# Shaping a minibinder for a DUF4158 protein

The target was a DUF4158 domain-containing protein from Bacillaceae.

Target sequence: MPDELKLIQTKRGDTKLGFAVLFKFFQCEARFPYHKNEIPKSLIHYLAKQLFGNSDVFEQYNWTGRTISYHRTEIRNYFGFREVVNKL

Starting minibinder: EDNRIINPNSEPEWVPVTVNGREYEYKVAREKDGTLLLAVRDAKTGNFVRLKGDYAELLRRVAKGEVTARELREAVIKELQ

All structures and binding changes described here were computed, and none was measured.

## The loops and strands near the target's Arg31 and Tyr34

The first mutant, E11D+K32Q+L36F+L59R, ranked lower than the starting design. The binder's Asp11 kept a salt bridge to target Arg31, but sat near the like charge of target Glu38 as well as Glu29. Binder Lys32 had rested against target Tyr34 and hydrogen-bonded to its backbone, whereas glutamine lay against target Arg72. Binder position 36 also lost its backbone hydrogen bond with target Val84. The starting design remained the template, meaning the best design so far, on which each new mutant was built.

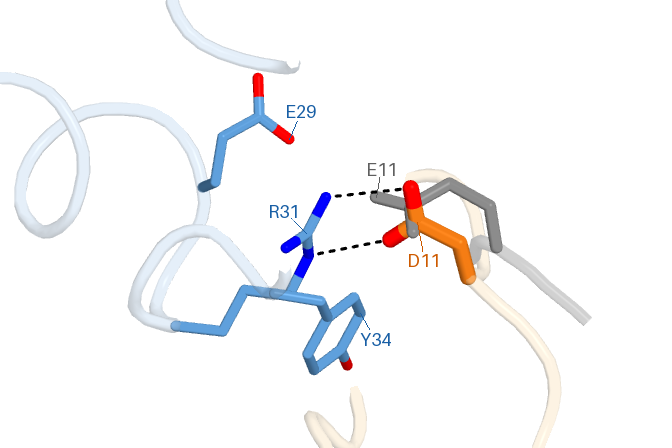
E11D, with the old side chain in gray, the new one in orange and target Glu29, Arg31 and Tyr34 in blue. Here and below, any dashes link polar atoms that lie close in one sampled model; the text goes by what most predictions agree on, which may be fewer bonds.

E11D+W14M+E31Q+D33H brought a large predicted loss. In the template, Trp14 lay against target Ala30, while Glu31 touched target Arg31 and hydrogen-bonded to the backbone of target Phe32. The mutant could not be placed reliably, so the cost of removing that ring or that charge was unclear.

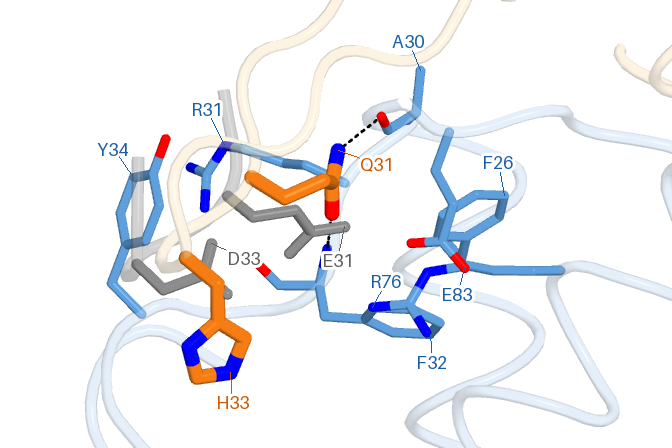
E31Q and D33H with target Phe26, Ala30, Arg31, Phe32, Tyr34, Arg76 and Glu83.

## The loop facing the target's phenylalanines

Computed binding went down sharply with E11D+K32Y+L36V+F48L, which gave no dependable model of the complex. The binder's Phe48 had reached from a loop into a patch formed by target Phe26, Gln27, Ala30, Phe79 and Phe81. Leucine is also hydrophobic, but may have covered these rings less well than a broad aromatic side chain.

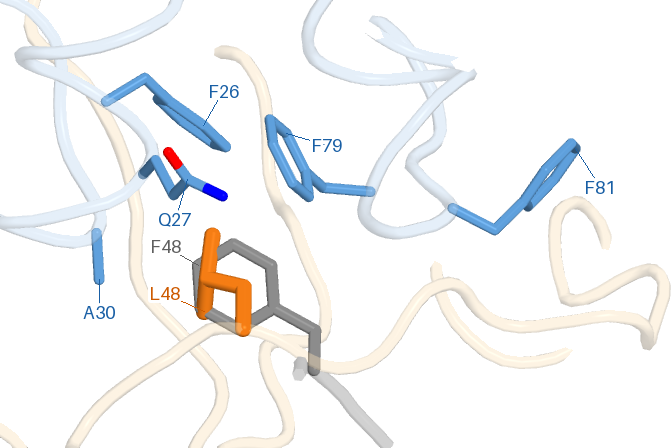
F48L among target Phe26, Gln27, Ala30, Phe79 and Phe81.

E31K+T35P+F48P+T68S ranked far below the template, and its position on the target was uncertain. Besides removing the binder's Phe48 ring, it put a positive charge where Glu31 had met target Arg31. Proline, which lacks a backbone NH, may also have disturbed the binder's third strand, where Thr35 had touched target Glu83.

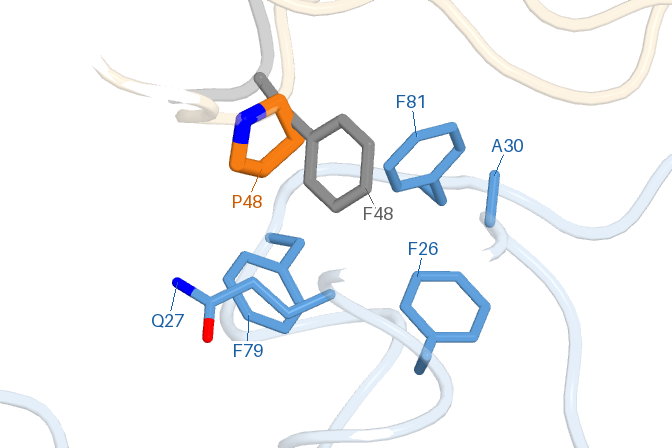
F48P laid onto the template's pose, with target Phe26, Gln27, Ala30, Phe79 and Phe81.

For A29K+L36A+F48H+R50V, the predicted loss was large. No trustworthy complex emerged, but the old contacts suggested reasons. Lysine needs much more room than binder Ala29 had occupied against target Ala30, and histidine is more polar than phenylalanine. Valine's side chain could not replace the hydrogen bond from binder Arg50 to the backbone of target Tyr78.

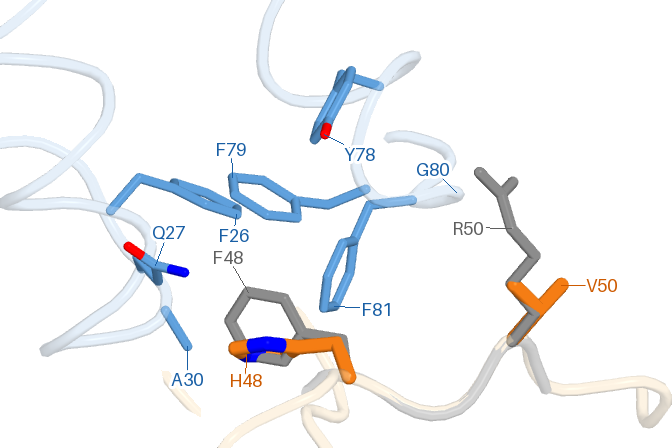
F48H and R50V overlaid on the template's pose, with target Phe26, Gln27, Ala30, Tyr78, Phe79, Gly80 and Phe81.

D2V+E11K+F48P+K64N sent computed binding far down and left the binding geometry unresolved. Binder Asp2 and Lys64 had made no lasting contact with the target. The likelier causes were the missing Phe48 ring and the charge reversal at binder Glu11, the salt-bridge partner of target Arg31.

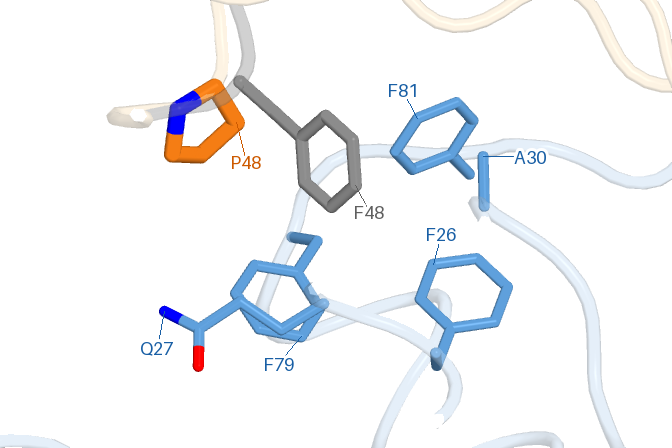
F48P placed on the template's pose beside target Phe26, Gln27, Ala30, Phe79 and Phe81.

## The binder's second and third strands

E25Q+T35S+L37R+V62I ranked higher and became the template. On the binder's third strand, Arg37 kept leucine's contacts with target Phe26 and Phe81 and added a hydrogen bond to the backbone of target Ala30. Arginine's hydrocarbon stem and polar tip may have suited this spot well enough to offset the like charge of nearby target Arg76. Binder position 35 shifted from target Glu83 to Asn86, while positions 25 and 62 stayed off the interface. No edit was tested alone, so none could take sole credit.

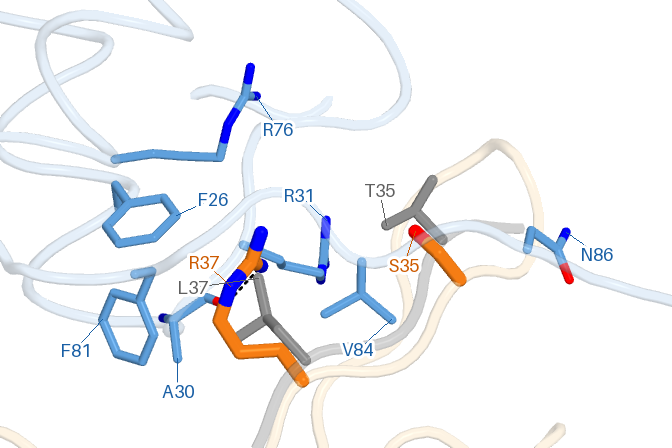
L37R and T35S with target Phe26, Ala30, Arg31, Arg76, Phe81, Val84 and Asn86.

K27M+A29L+E31P+L38I produced a large predicted loss against this new template, with no reliable placement. Methionine could supply neither the salt bridge nor the hydrogen bond that binder Lys27 had made with target Glu29. Further along the binder's second strand, Leu29 may have crowded target Ala30, and Pro31 may have distorted the strand itself.

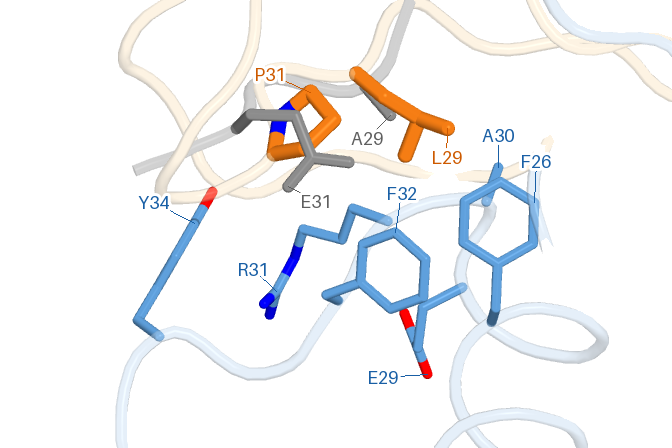
E31P and A29L laid onto the template's pose, with target Phe26, Glu29, Ala30, Arg31, Phe32 and Tyr34.

With E31S+G34L+R37S+R50G, computed binding fell steeply, and the modelled complex was too uncertain to interpret. The binder's Glu31, Arg37 and Arg50 had all used long side chains to reach the target. Serine and glycine were probably too short to take over their contacts, including the hydrogen bonds to the backbone at target Ala30 and Tyr78.

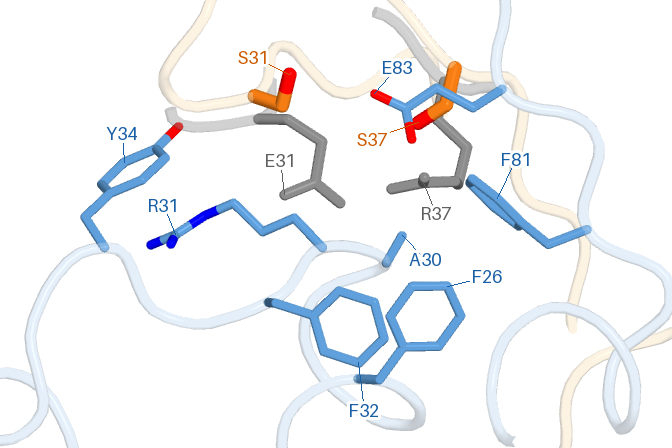
R37S and E31S with target Phe26, Ala30, Arg31, Phe32, Tyr34, Phe81 and Glu83.

E1Q+R30V+V40I+A56S gave a predicted gain, and all four edits were carried forward. Binder Val30 kept arginine's hydrogen bond to target Tyr34, since that bond used the binder's backbone. The other edited residues had no steady target contacts, and the salt bridge from binder Glu11 to target Arg31 disappeared. The contacts therefore did not explain the gain, although valine's preference for strands may have steadied the sheet.

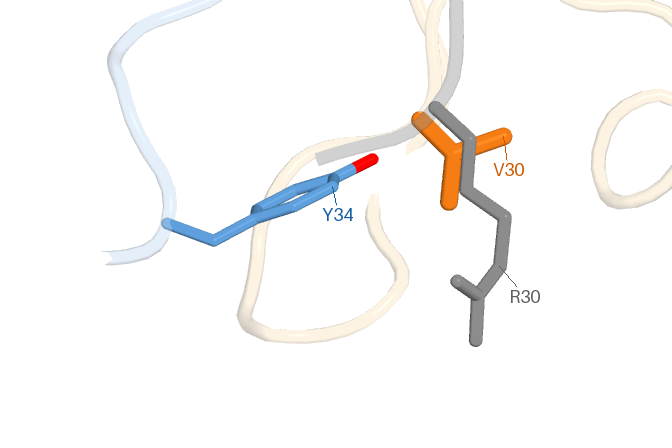
R30V beside target Tyr34.

## The turn near the target's Tyr34 and Val84

N7D+K32S+I40V+A63P ranked below the updated template. In the turn between the binder's second and third strands, Ser32 still touched target Tyr34 but lacked lysine's hydrogen bond to its backbone, perhaps for want of reach. Binder Pro63 met target Leu88, where alanine had only grazed target Lys87, but proline may also have strained the binder's first helix.

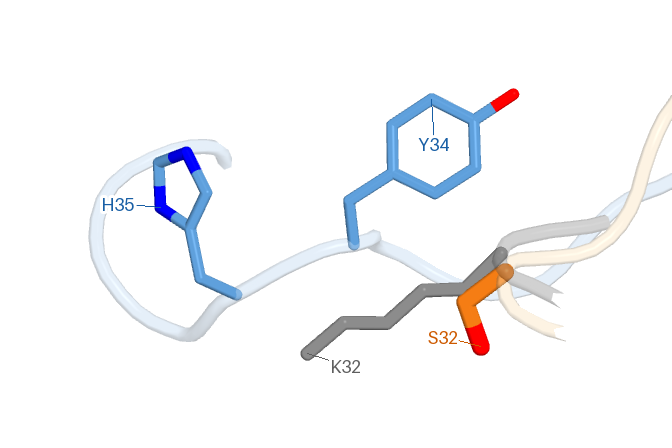
K32S with target Tyr34 and His35.

A large predicted loss followed W14R+V30L+S35Y+R50F, for which no clear binding arrangement was found. In the template, Trp14 now hydrogen-bonded to the backbone of target Cys28 as well as touching Ala30, and binder Ser35 sat against target Val84. Arginine may have fitted the tryptophan site poorly, tyrosine may have been too bulky at position 35, and phenylalanine's ring could not donate the hydrogen bond to target Tyr78.

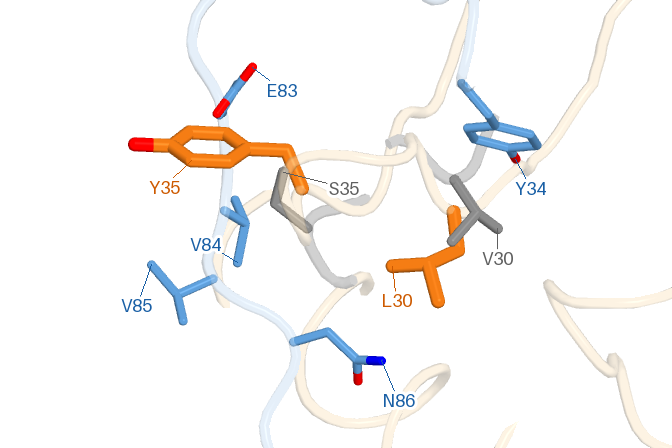
S35Y and V30L overlaid on the template's pose, with target Tyr34, Glu83, Val84, Val85 and Asn86.

V30R+S35T+R37L+I62V, which restored four starting residues, ranked far lower. Binder Leu37 touched only target Phe81, giving up arginine's contact with target Phe26 and its hydrogen bond to target Ala30. Binder Thr35 spread across target Glu83, Val84 and Val85, and the salt bridge from binder Glu11 to target Arg31 returned, yet neither made up the difference. This strengthened the case for Arg37 without isolating it.

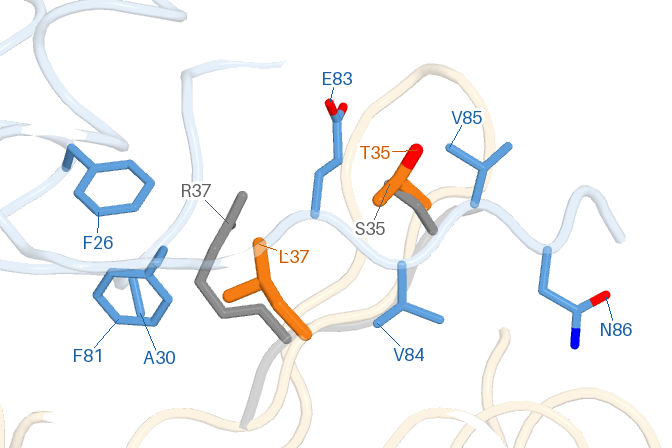
R37L and S35T with target Phe26, Ala30, Phe81, Glu83, Val84, Val85 and Asn86.

Computed binding went down for V30R+K32P+S35E+I40V. Binder Pro32 lay against target Phe32 and Tyr34 but lost lysine's hydrogen bond, and binder Glu35 only brushed target Val84. Those changes plausibly contributed, as may the reversals at positions 30 and 40. Binder Arg30 kept the backbone bond to target Tyr34, and the Glu11 salt bridge again reappeared in a lower-ranking mutant.

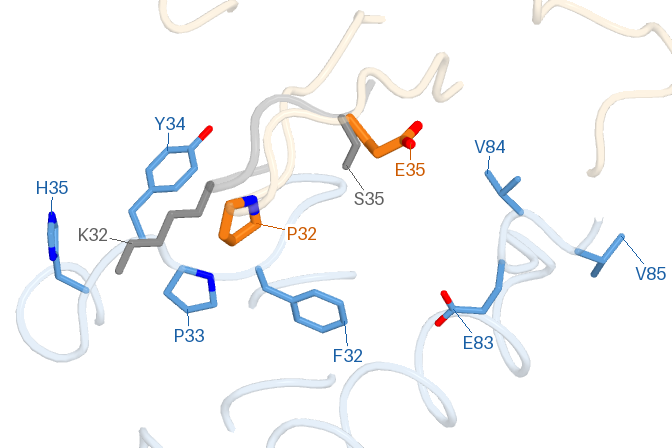
K32P and S35E with target Phe32, Pro33, Tyr34, His35, Glu83, Val84 and Val85.

## The surface around the target's Phe81

A39R+R41F+R50I+S56V led to a large predicted loss and no credible complex. The binder's small Ala39 had fitted against target Phe81, where arginine may have lacked room. Binder Arg41 and Arg50 had hydrogen-bonded to the target backbone at Cys28 and Tyr78 respectively, a job their hydrophobic replacements could not do.

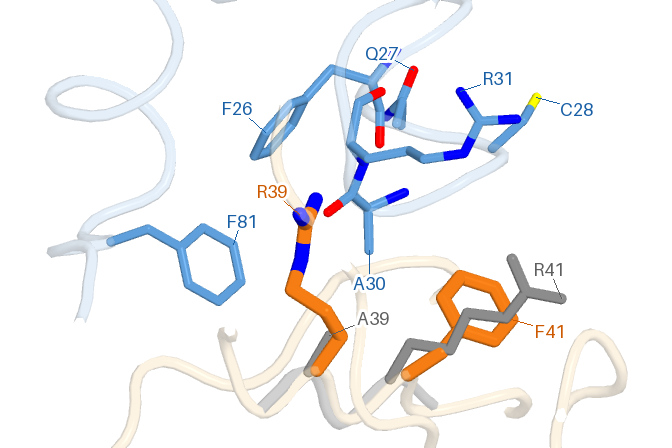
R41F and A39R laid onto the template's pose, with target Phe26, Gln27, Cys28, Ala30, Arg31 and Phe81.

L36I+F48W+R50K+L59E ranked far lower, with its placement in doubt. Although binder position 48 stayed aromatic and position 50 stayed positive, tryptophan may have been too large for the target's phenylalanine patch, and lysine may have reached target Tyr78 less well. Binder Leu59 no longer contacted the target, but a charge in its place could have unsettled the fold.

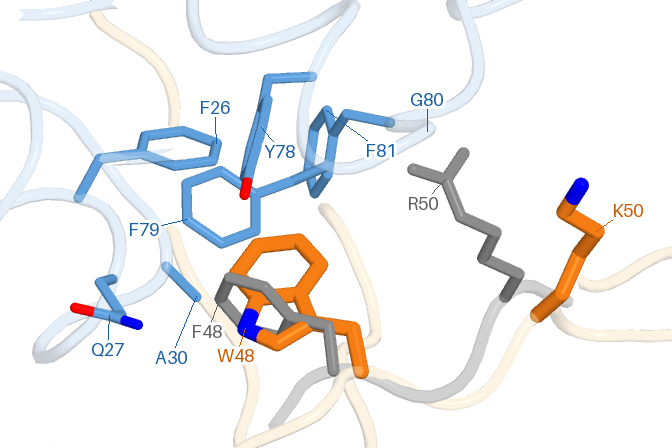
F48W and R50K with target Phe26, Gln27, Ala30, Tyr78, Phe79, Gly80 and Phe81.

K27M+G34Y+F48V+A63L drove computed binding far down and yielded no dependable structure for the pair. It removed the charge that linked binder Lys27 to target Glu29, and valine was probably too small to span the surface that binder Phe48 had covered. Binder Gly34 and Ala63 had made little or no target contact, though effects on the fold remained possible.

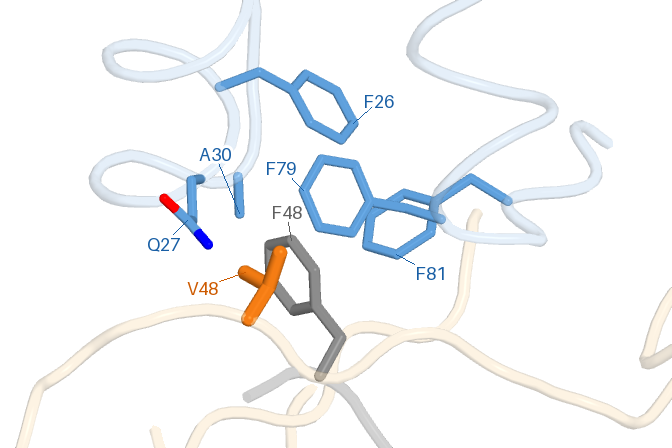
F48V among target Phe26, Gln27, Ala30, Phe79 and Phe81.

## The whole interface

The best design combined E25Q+T35S+L37R+V62I with E1Q+R30V+V40I+A56S. It ranked far higher than the start, and its interface was modelled with confidence.

Final sequence: QDNRIINPNSEPEWVPVTVNGREYQYKVAVEKDGSLRLAIRDAKTGNFVRLKGDYSELLRRIAKGEVTARELREAVIKELQ

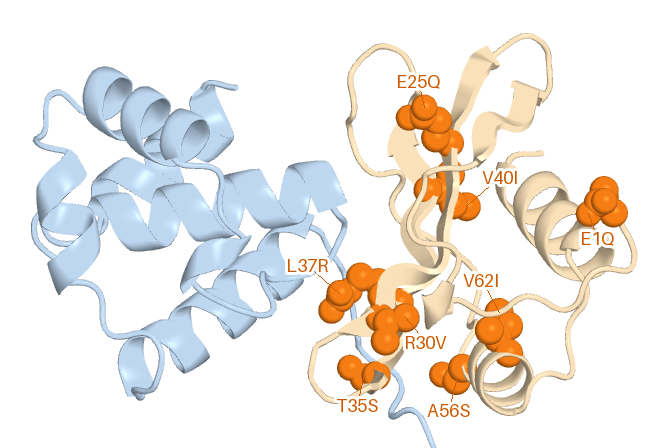
The final complex, with the target in pale blue, the binder in pale orange and side chains that differ from the start as orange spheres.

Because the edits always came in groups, the preferences at individual positions are inferences. The predictions favored a binder that covered the target's Phe26, Phe79 and Phe81 while hydrogen-bonding to the exposed backbone nearby. That meant phenylalanine at binder position 48, small alanines at 29 and 39, and an arginine at 37 that could both pack and donate a hydrogen bond.

Around that center, the favored binder reached the target backbone with Trp14 and Arg41 at target Cys28, Glu31 at target Phe32, Lys32 at target Tyr34 and Arg50 at target Tyr78. It also paired Lys27 with target Glu29, and carried a strand-friendly Val30 and a small Ser35. The salt bridge from binder Glu11 appeared dispensable.

Every mutant that replaced binder Phe48, Arg50 or Glu31 showed a large predicted loss, even when the substitute was chemically similar. The predictions favored keeping those residues, and avoiding bulk at the two alanine sites, prolines in the strands, and side chains too short or too nonpolar to preserve the hydrogen bonds to the target's backbone.